Q: The target is an XRE family transcriptional regulator from Bacillota, or possibly one domain of it: MYLNKEKIKELMQVKAGGNYHEFARQLRIDVAQLHRVLNTQAKAGPKLLGCFMRYCQDNGLDFKQYIFLEEPLHVCNSSQTTVLDTGTEGK

The starting binder is an antibody Fv, numbered sequentially along each chain: VH: EVQLQQSGPELVKPGASVKMSCKASGYTFTSYELNWVKQSHGKSLEWIGRIVPSSGLTFYNQKFKGKATLTVDKSSRTAHMELRSLTSADSALYFCVRFNLDDSPETDYWGQGTTVTVSS VL: DILLTQSPAILSVSPGERVSFSCRASQSLDKLLHWYQQRTNGSPRLVIKYANELVSGIPSRFSGSGSGTDFTLSINSVESEDIADYYCQQDSNAPKTFGGGTKLEIK

Folding the sequences together gives this model.
């Protein structure tokens, strides 16, 4: 399971004005953890995923819109821990 | 190797507009937001805004709303910034920036900058 | 907007000395503060991320510390290639903001 970081950042812009502290408060998670999972290769842990799922439910949002169930581009080349580059393979 | 190649220096008159470009290569253009940063003569740095290349969605520093317009052309992997109603306060070095906090393959990449000079 | 105050404006030190750069935020950033180096006629480059994490390829003489509102960048033995302007940048609240910079000079 992988977060759709761009969609989640768009949601943060709408719900929190792009403010990580405010969005973390709404999600009830640690702000540094939120920032890392959106801006690095760090993976979301069970607590963050659970908090985000509850947030989606509470706000009438479809949680499945914000995740990938399988790693994008994994099939092509995975000599590293995560997919480093997306989008170009569909073009 | 990531590259952000910015267009050359601009000498413009007050009241005019300027449109500068930033051509990306060496990474998947639609996977990273492109940002713009102004560096004034006193070396201060100000974030102008960002654009999401996949959707064209923009986010502006309120200070630059109405001054700057960000666009992208996905087919040429080129981002543009237009500055309008130029004054001497707009004379600066303008960077396009791909912020990235991962070490691999590369962290942040900054273009070389486009100098804008607004002359009387 | 979050104000970042860097002090002093200029640090002038001899080669091999330890130097520290100060950045203070108008509100808590947790660890969402990054440090950039900009050499004369160059573009900024990231040196320290998340207050204390050294960026790959940056010499180990660089380190960062702090959390909340008070942050420090340190170089434990300054070399001539370290002559540059140093900026802190917060990534906690939109808009992204930068400090005013500290210029490092070598005597």
């Amino acid at each position: 399971m992988y977060l759709n970081k761009e969609k989640i950042k768009e949601l943060m812009q709408v719900k929190a004005g792009g403010n990580y502290h405010e969005f973390a408060r709404q999600l009830r998670i640690d702000v540094a953890q939120l920032h890392r999972v959106l801006n690095t290769q760090a993976k979301a842990g069970p607590k963050l995923l659970g908090c985000f799922m509850r947030y989606c439910q509470d706000n009438g949002l479809d949680f499945k819109q914000y995740i990938f169930l399988e790693e994008p581009l994994h099939v092509c080349n995975s000599s590293q821990t995560t997919v480093l580059d997306t989008g170009t393979e569909g073009k | 190797e990531v590259q952000l190649q910015q267009s050359g220096p601009e000498l413009v008159k007050p009241g005019a507009s300027v449109k500068m470009s930033c051509k990306a290569s060496g990474y998947t253009f639609t996977s990273y937001e492109l940002n713009w940063v102004k560096q004034s003569h006193g070396k201060s740095l100000e974030w102008i805004g960002r654009i999401v290349p996949s959707s064209g969605l923009t986010f502006y520093n309120q200070k630059f709303k109405g001054k700057a317009t960000l666009t992208v052309d996905k087919s040429s992997r080129t981002a543009h910034m237009e500055l309008r109603s130029l004054t001497s306060a707009d004379s600066a070095l303008y960077f396009c920036v791909r912020f990235n906090l991962d070490d691999s393959p590369e962290t942040d990449y900054w273009g070389q900058g486009t100098t804008v000079t607004v002359s009387s | 907007d979050i104000l970042l105050t860097q002090s002093p404006a200029i640090l002038s030190v001899s080669p091999g000395e330890r130097v520290s750069f100060s950045c203070r935020a108008s509100q808590s950033l947790d660890k969402l503060l990054h440090w950039y180096q900009q050499r004369t006629n160059g573009s900024p480059r990231l040196v320290i991320k998340y207050a204390n994490e050294l960026v790959s390829g940056i010499p180990s003489r660089f380190s960062g510390s702090g959390s909340g509102t008070d942050f420090t960048l340190s170089i434990n033995s300054v070399e001539s290639e370290d002559i540059a302007d140093y900026y802190c940048q917060q990534d906690s609240n939109a808009p992204k903001t930068f400090g005013g910079g500290t210029k490092l000079e070598i005597k």

Where do they meet?

A: The light chain covers target H35 and R36 on a helix, along with the stretch from G18 to H21. The heavy chain meets the target's helical E6, E10 and Q13, and its loop residues T40 and Q41. All structures and binding outcomes here are computed, not measured. Each mutant is compared with the reference, the best design so far.

Q: What happens with heavy L57->I/light Y50->V/light N93->G?

A: It is predicted to bind far more weakly, so the start remains the reference. Originally, heavy L57 rests against target E10, light N93 against N19, and light Y50 against H35, R36 and T40, with a hydrogen bond to H35. The mutant cannot be placed reliably. Losing the broad tyrosine ring is a plausible cause, but three substitutions come together.

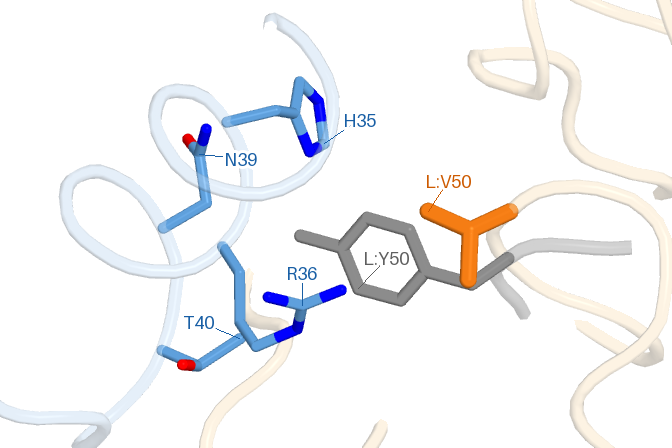
Light Y50->V is shown by target H35, R36, N39 and T40, with the old side chain gray, the new one orange and target residues blue. Each close-up shows one of several predicted models, with close polar atoms joined by dashes; a bond that most other predictions lack is treated as absent in the text.

Q: And light L32->I, in CDR-L1?

A: Tighter binding is predicted, and this becomes the reference. Leucine touches target H35, while isoleucine touches both H35 and V31. Branching nearer the backbone seems to fit this hydrophobic spot better.

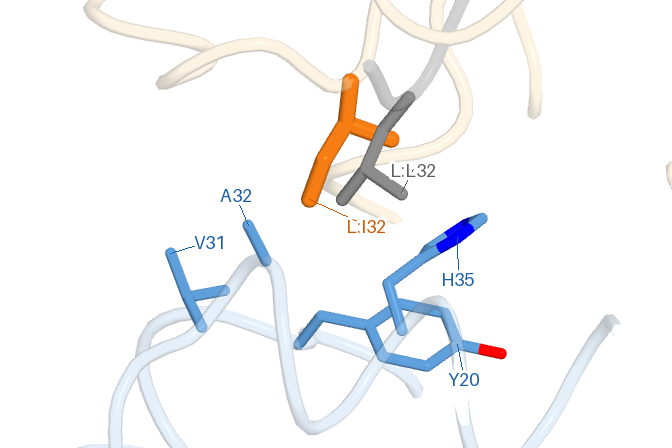
Light L32->I is shown with target Y20, V31, A32 and H35.

Q: What about light D91->Y, in CDR-L3?

A: The mutant is predicted to bind more weakly and is dropped. Aspartate's side chain hydrogen-bonds to target H35. Tyrosine bonds to it through the backbone instead and lies against H35 and N39. The binder shifts and picks up contacts with target A32 and H21, which apparently do not make up for replacing the small polar partner.

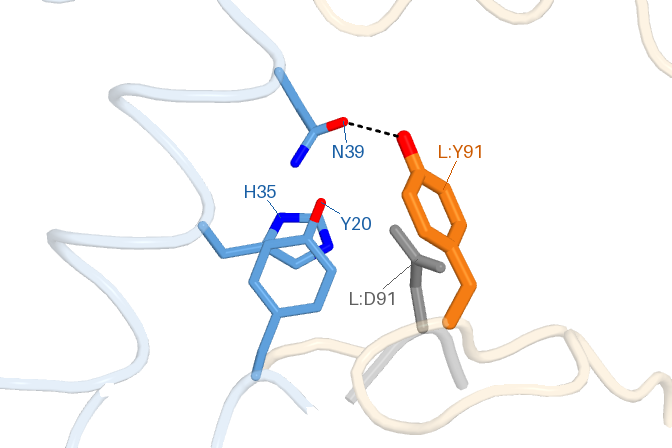
Light D91->Y appears beside target Y20, H35 and N39.

Q: How does heavy S55->F/heavy D102->S/light E53->D fare?

A: Predicted binding is weaker, so the reference stands. Heavy 55 has no lasting contact either way, and light D53 keeps the salt bridge to target R36. Heavy S102 still bonds to the backbone of target Q41 but loses aspartate's packing against T40 and Q41. That loss may matter, though the binder also moves and no substitution is isolated.

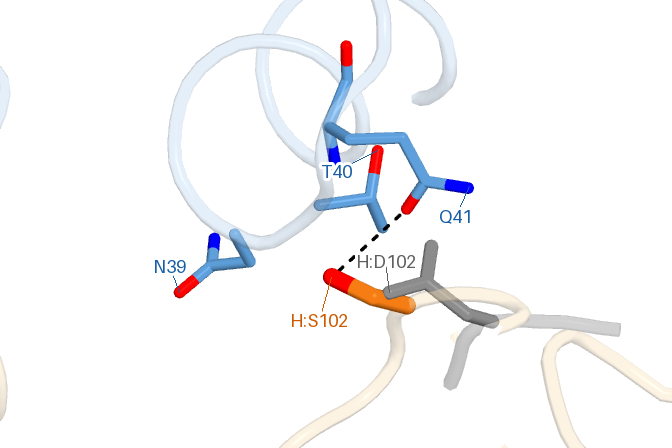
Heavy D102->S is drawn with target N39, T40 and Q41.

Q: What does light N93->S do in CDR-L3?

A: It leaves predicted binding about the same, and asparagine stays. Both residues lie against target N19, so that contact does not seem to need the amide. The binder shifts, bringing light D30 against target H21 and heavy R50 near the like-charged K9, while light Y50 loses T40.

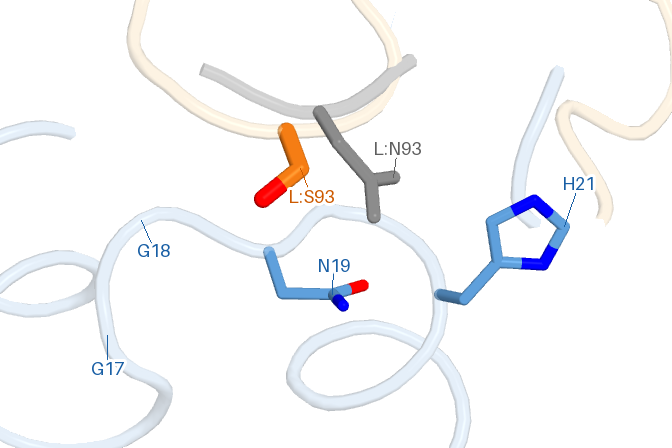
Light N93->S is shown with target G17, G18, N19 and H21.

Q: And light Y50->W, in CDR-L2?

A: It is predicted to bind about as tightly, so tyrosine is retained. Despite a shift in placement, tryptophan also covers target H35, R36 and T40 and hydrogen-bonds to H35. Each offers an aromatic face and a hydrogen-bond donor, which probably explains the tie.

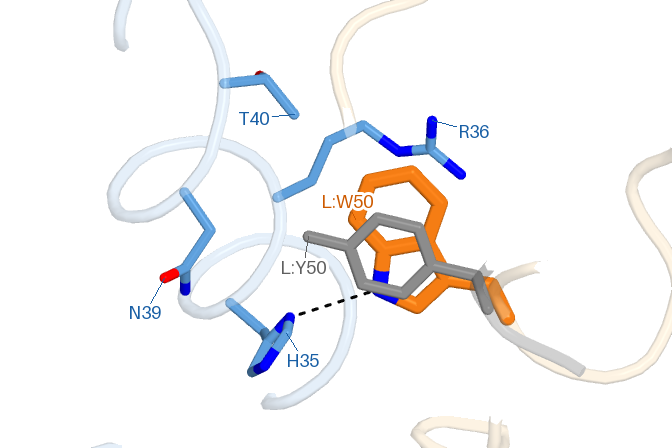
Light Y50->W appears with target H35, R36, N39 and T40.

Q: What comes of heavy F59->H/light E53->Y/light N93->L?

A: Far weaker binding is predicted, and none is kept. In the reference, heavy F59 leans on target Q13, light E53 pairs with R36, and light N93 touches N19. Tyrosine cannot form that salt bridge, but without a trustworthy model of the mutant complex, the cause stays uncertain.

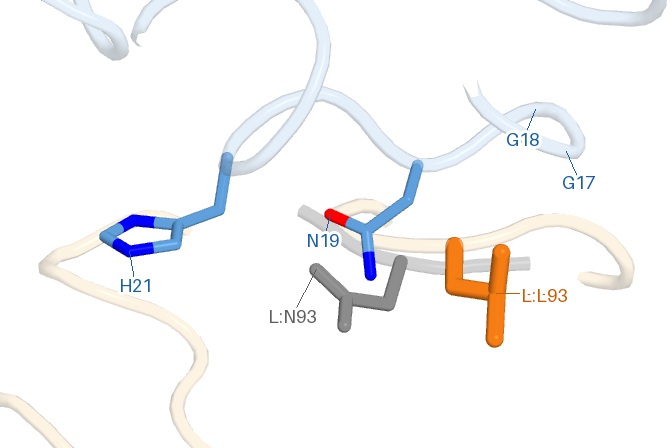
Light N93->L is drawn beside target G17, G18, N19 and H21.

Q: How about light S28->D, in CDR-L1?

A: Predicted binding is essentially unchanged, and serine stays. The hydrogen bond to target H21 comes from the binder's backbone, so it survives the swap. Aspartate adds some packing against H21, to no evident benefit.

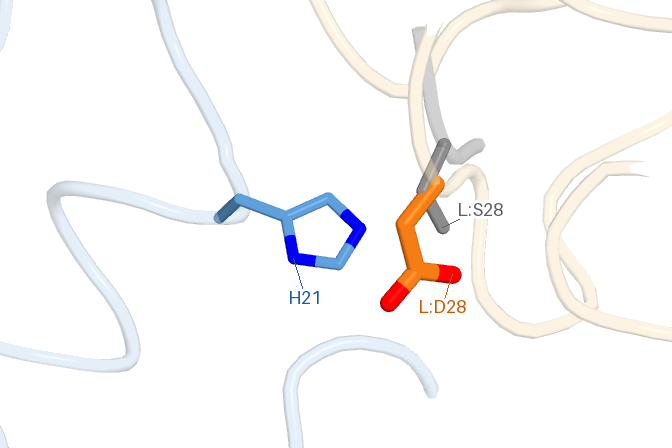
Light S28->D is shown next to target H21.

Q: What happens with heavy S55->K/heavy N100->T/light K96->P?

A: This mutant is predicted to bind more tightly and becomes the reference. None of the three positions holds a consistent target contact before or after. The binder resettles, with light S92 gaining packing against target H21 and light D91 losing its packing against H35. An indirect effect on loop shape is possible, but the contacts do not explain the gain.

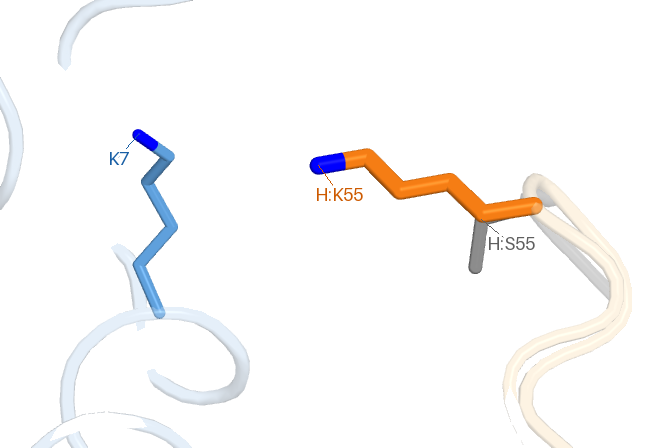
Heavy S55->K is shown with target K7, the old binder overlaid on the new pose.

Q: And heavy L101->H, in CDR-H3?

A: It is predicted to bind much more weakly, so leucine remains. Leucine only grazes target H35, N39 and T40, and histidine grazes H35 and T40. Elsewhere, light N93 loses a hydrogen bond to target N19, while light D91 regains packing against H35. These small changes hardly account for the drop; perhaps the hydrophobic leucine supports the loop's shape.

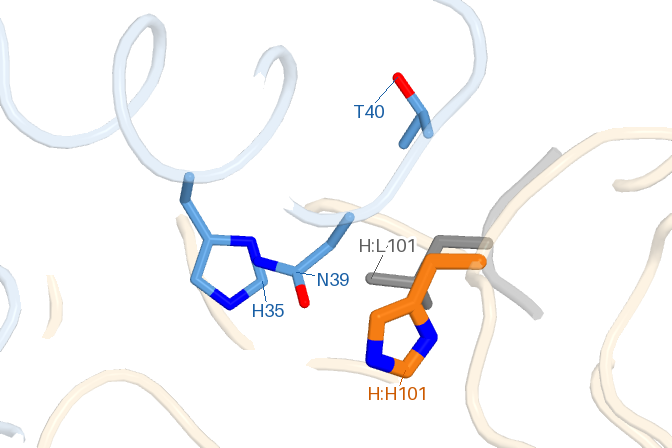
Heavy L101->H appears with target H35, N39 and T40.

Q: What about heavy S104->K/light N93->G/light A94->S?

A: The prediction is tighter binding, and all three enter the reference. Heavy 104 makes no stable contact in either form. Light G93 gives up asparagine's hydrogen bond and packing with target N19, merely brushing that region. Light S94 stays against target G18 and trades alanine's backbone bond to it for a hydrogen bond to the G17 backbone. Glycine's flexibility may help the serine hydroxyl reach, though their contributions cannot be separated.

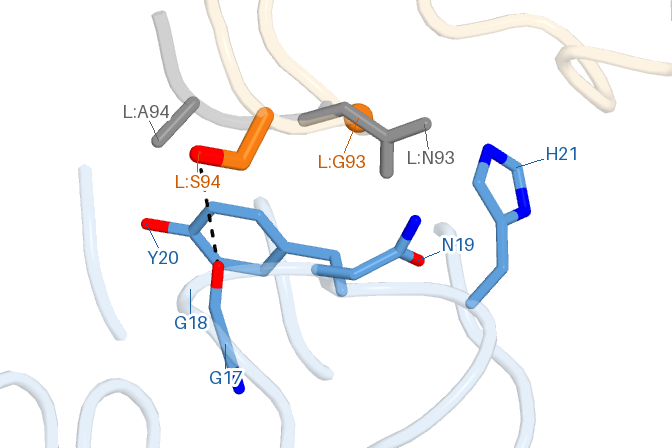
Light N93->G/light A94->S is shown with target G17, G18, N19, Y20 and H21.

Q: What does heavy L57->N do in CDR-H2?

A: Binding is predicted to be about level, and leucine is kept. Packing against target E10 gives way to a hydrogen bond with it, apparently an even exchange.

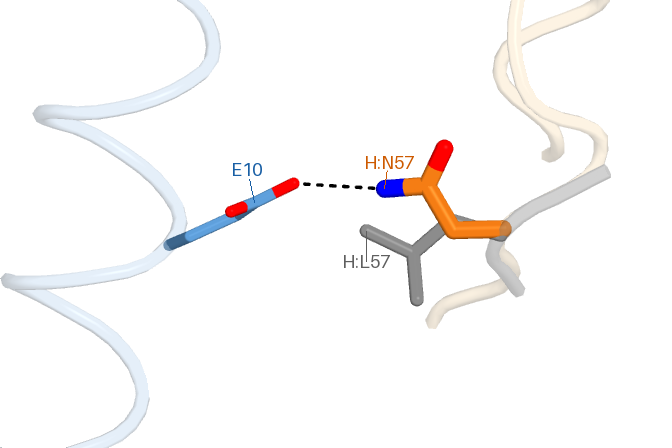
Heavy L57->N is drawn with target E10, the old binder overlaid on the new pose.

Q: How does heavy F59->M/light I32->Y/light Y50->F fare?

A: It is predicted to bind far more weakly and is discarded, with no dependable structure to inspect. In the reference, heavy F59 touches target Q13, and light I32 nestles against V31, A32 and H35, where tyrosine may be too bulky. Phenylalanine at light 50 also lacks the hydroxyl to bond with target H35. Any of the three could contribute.

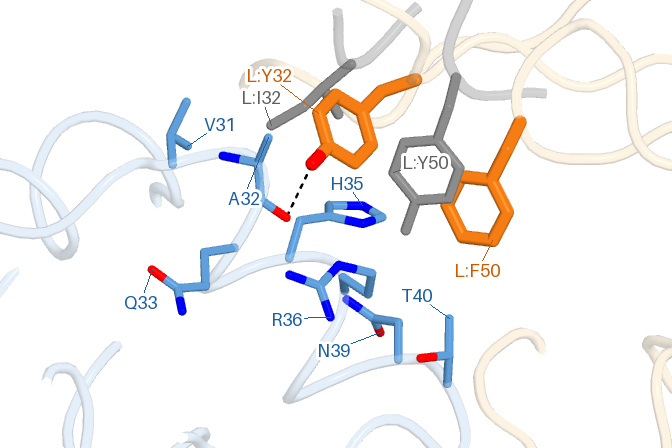
Light I32->Y/light Y50->F appears with target V31, A32, Q33, H35, R36, N39 and T40.

Q: And heavy D108->S, in CDR-H3?

A: No real change in binding is predicted, so the reference holds. Neither residue keeps contact with the target, which suggests this charge matters little to the interface.

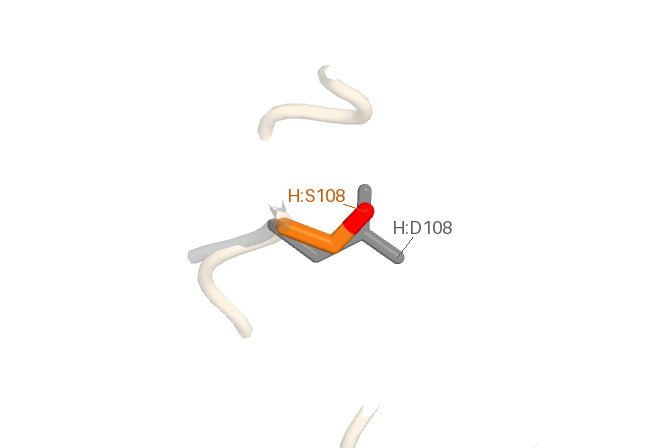
Heavy D108->S is shown with the old binder overlaid on the new pose and no target residue near enough to draw.

Q: What happens with light Y50->T?

A: Much weaker binding is predicted, and tyrosine stays. The mutant has no reliable placement. Threonine is probably too short to span target H35, R36 and T40 or reproduce the hydrogen bond to H35. Since this substitution comes alone, it strengthens the suspicion about the earlier valine here.

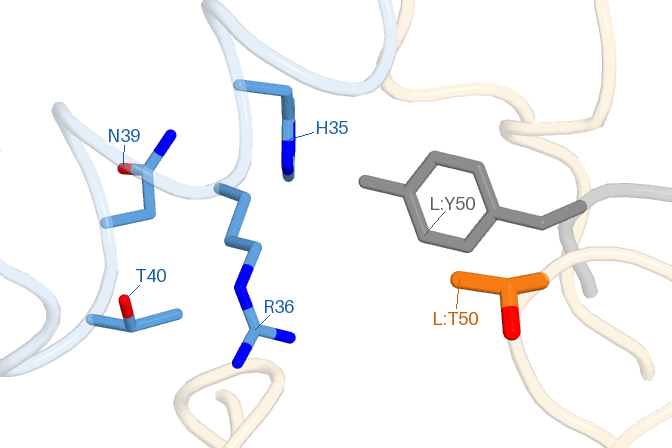
Light Y50->T is drawn with target H35, R36, N39 and T40.

Q: Which design is best overall?

A: The one carrying heavy S55->K/N100->T/S104->K and light L32->I/N93->G/A94->S/K96->P. It is predicted to bind far more tightly than the start. In its confidently modelled interface, heavy K55 forms a salt bridge with target E10, a contact not seen when that lysine first enters.

Its sequence is: VH: EVQLQQSGPELVKPGASVKMSCKASGYTFTSYELNWVKQSHGKSLEWIGRIVPSKGLTFYNQKFKGKATLTVDKSSRTAHMELRSLTSADSALYFCVRFTLDDKPETDYWGQGTTVTVSS VL: DILLTQSPAILSVSPGERVSFSCRASQSLDKILHWYQQRTNGSPRLVIKYANELVSGIPSRFSGSGSGTDFTLSINSVESEDIADYYCQQDSGSPPTFGGGTKLEIK

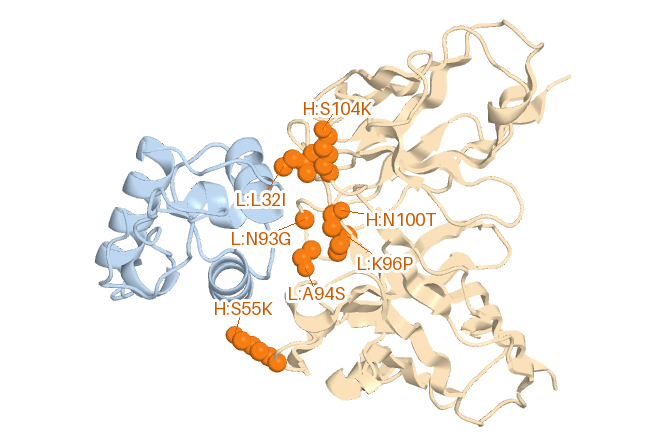
The whole final complex is shown with the target pale blue, the binder pale orange and side chains that differ from the start as orange spheres.

Q: So what does this target want from a binder?

A: The predictions favor surrounding target H35 with a large hydrogen-bonding aromatic at light 50, isoleucine at light 32 and aspartate at light 91. An acidic light 53 pairs with target R36. Light S92 hydrogen-bonds to target Y20 and H21, and small residues at light 93 and 94 suit the neighboring loop, though they are favored only as part of a group. On the heavy chain, the best model sets K55 by target E10, F59 against Q13 and D102 against T40 and Q41, while heavy 57 accepts either leucine or asparagine.

The predictions argue against a small residue at light 50, tyrosine at light 91, and histidine in place of heavy L101, even though that leucine scarcely meets the target.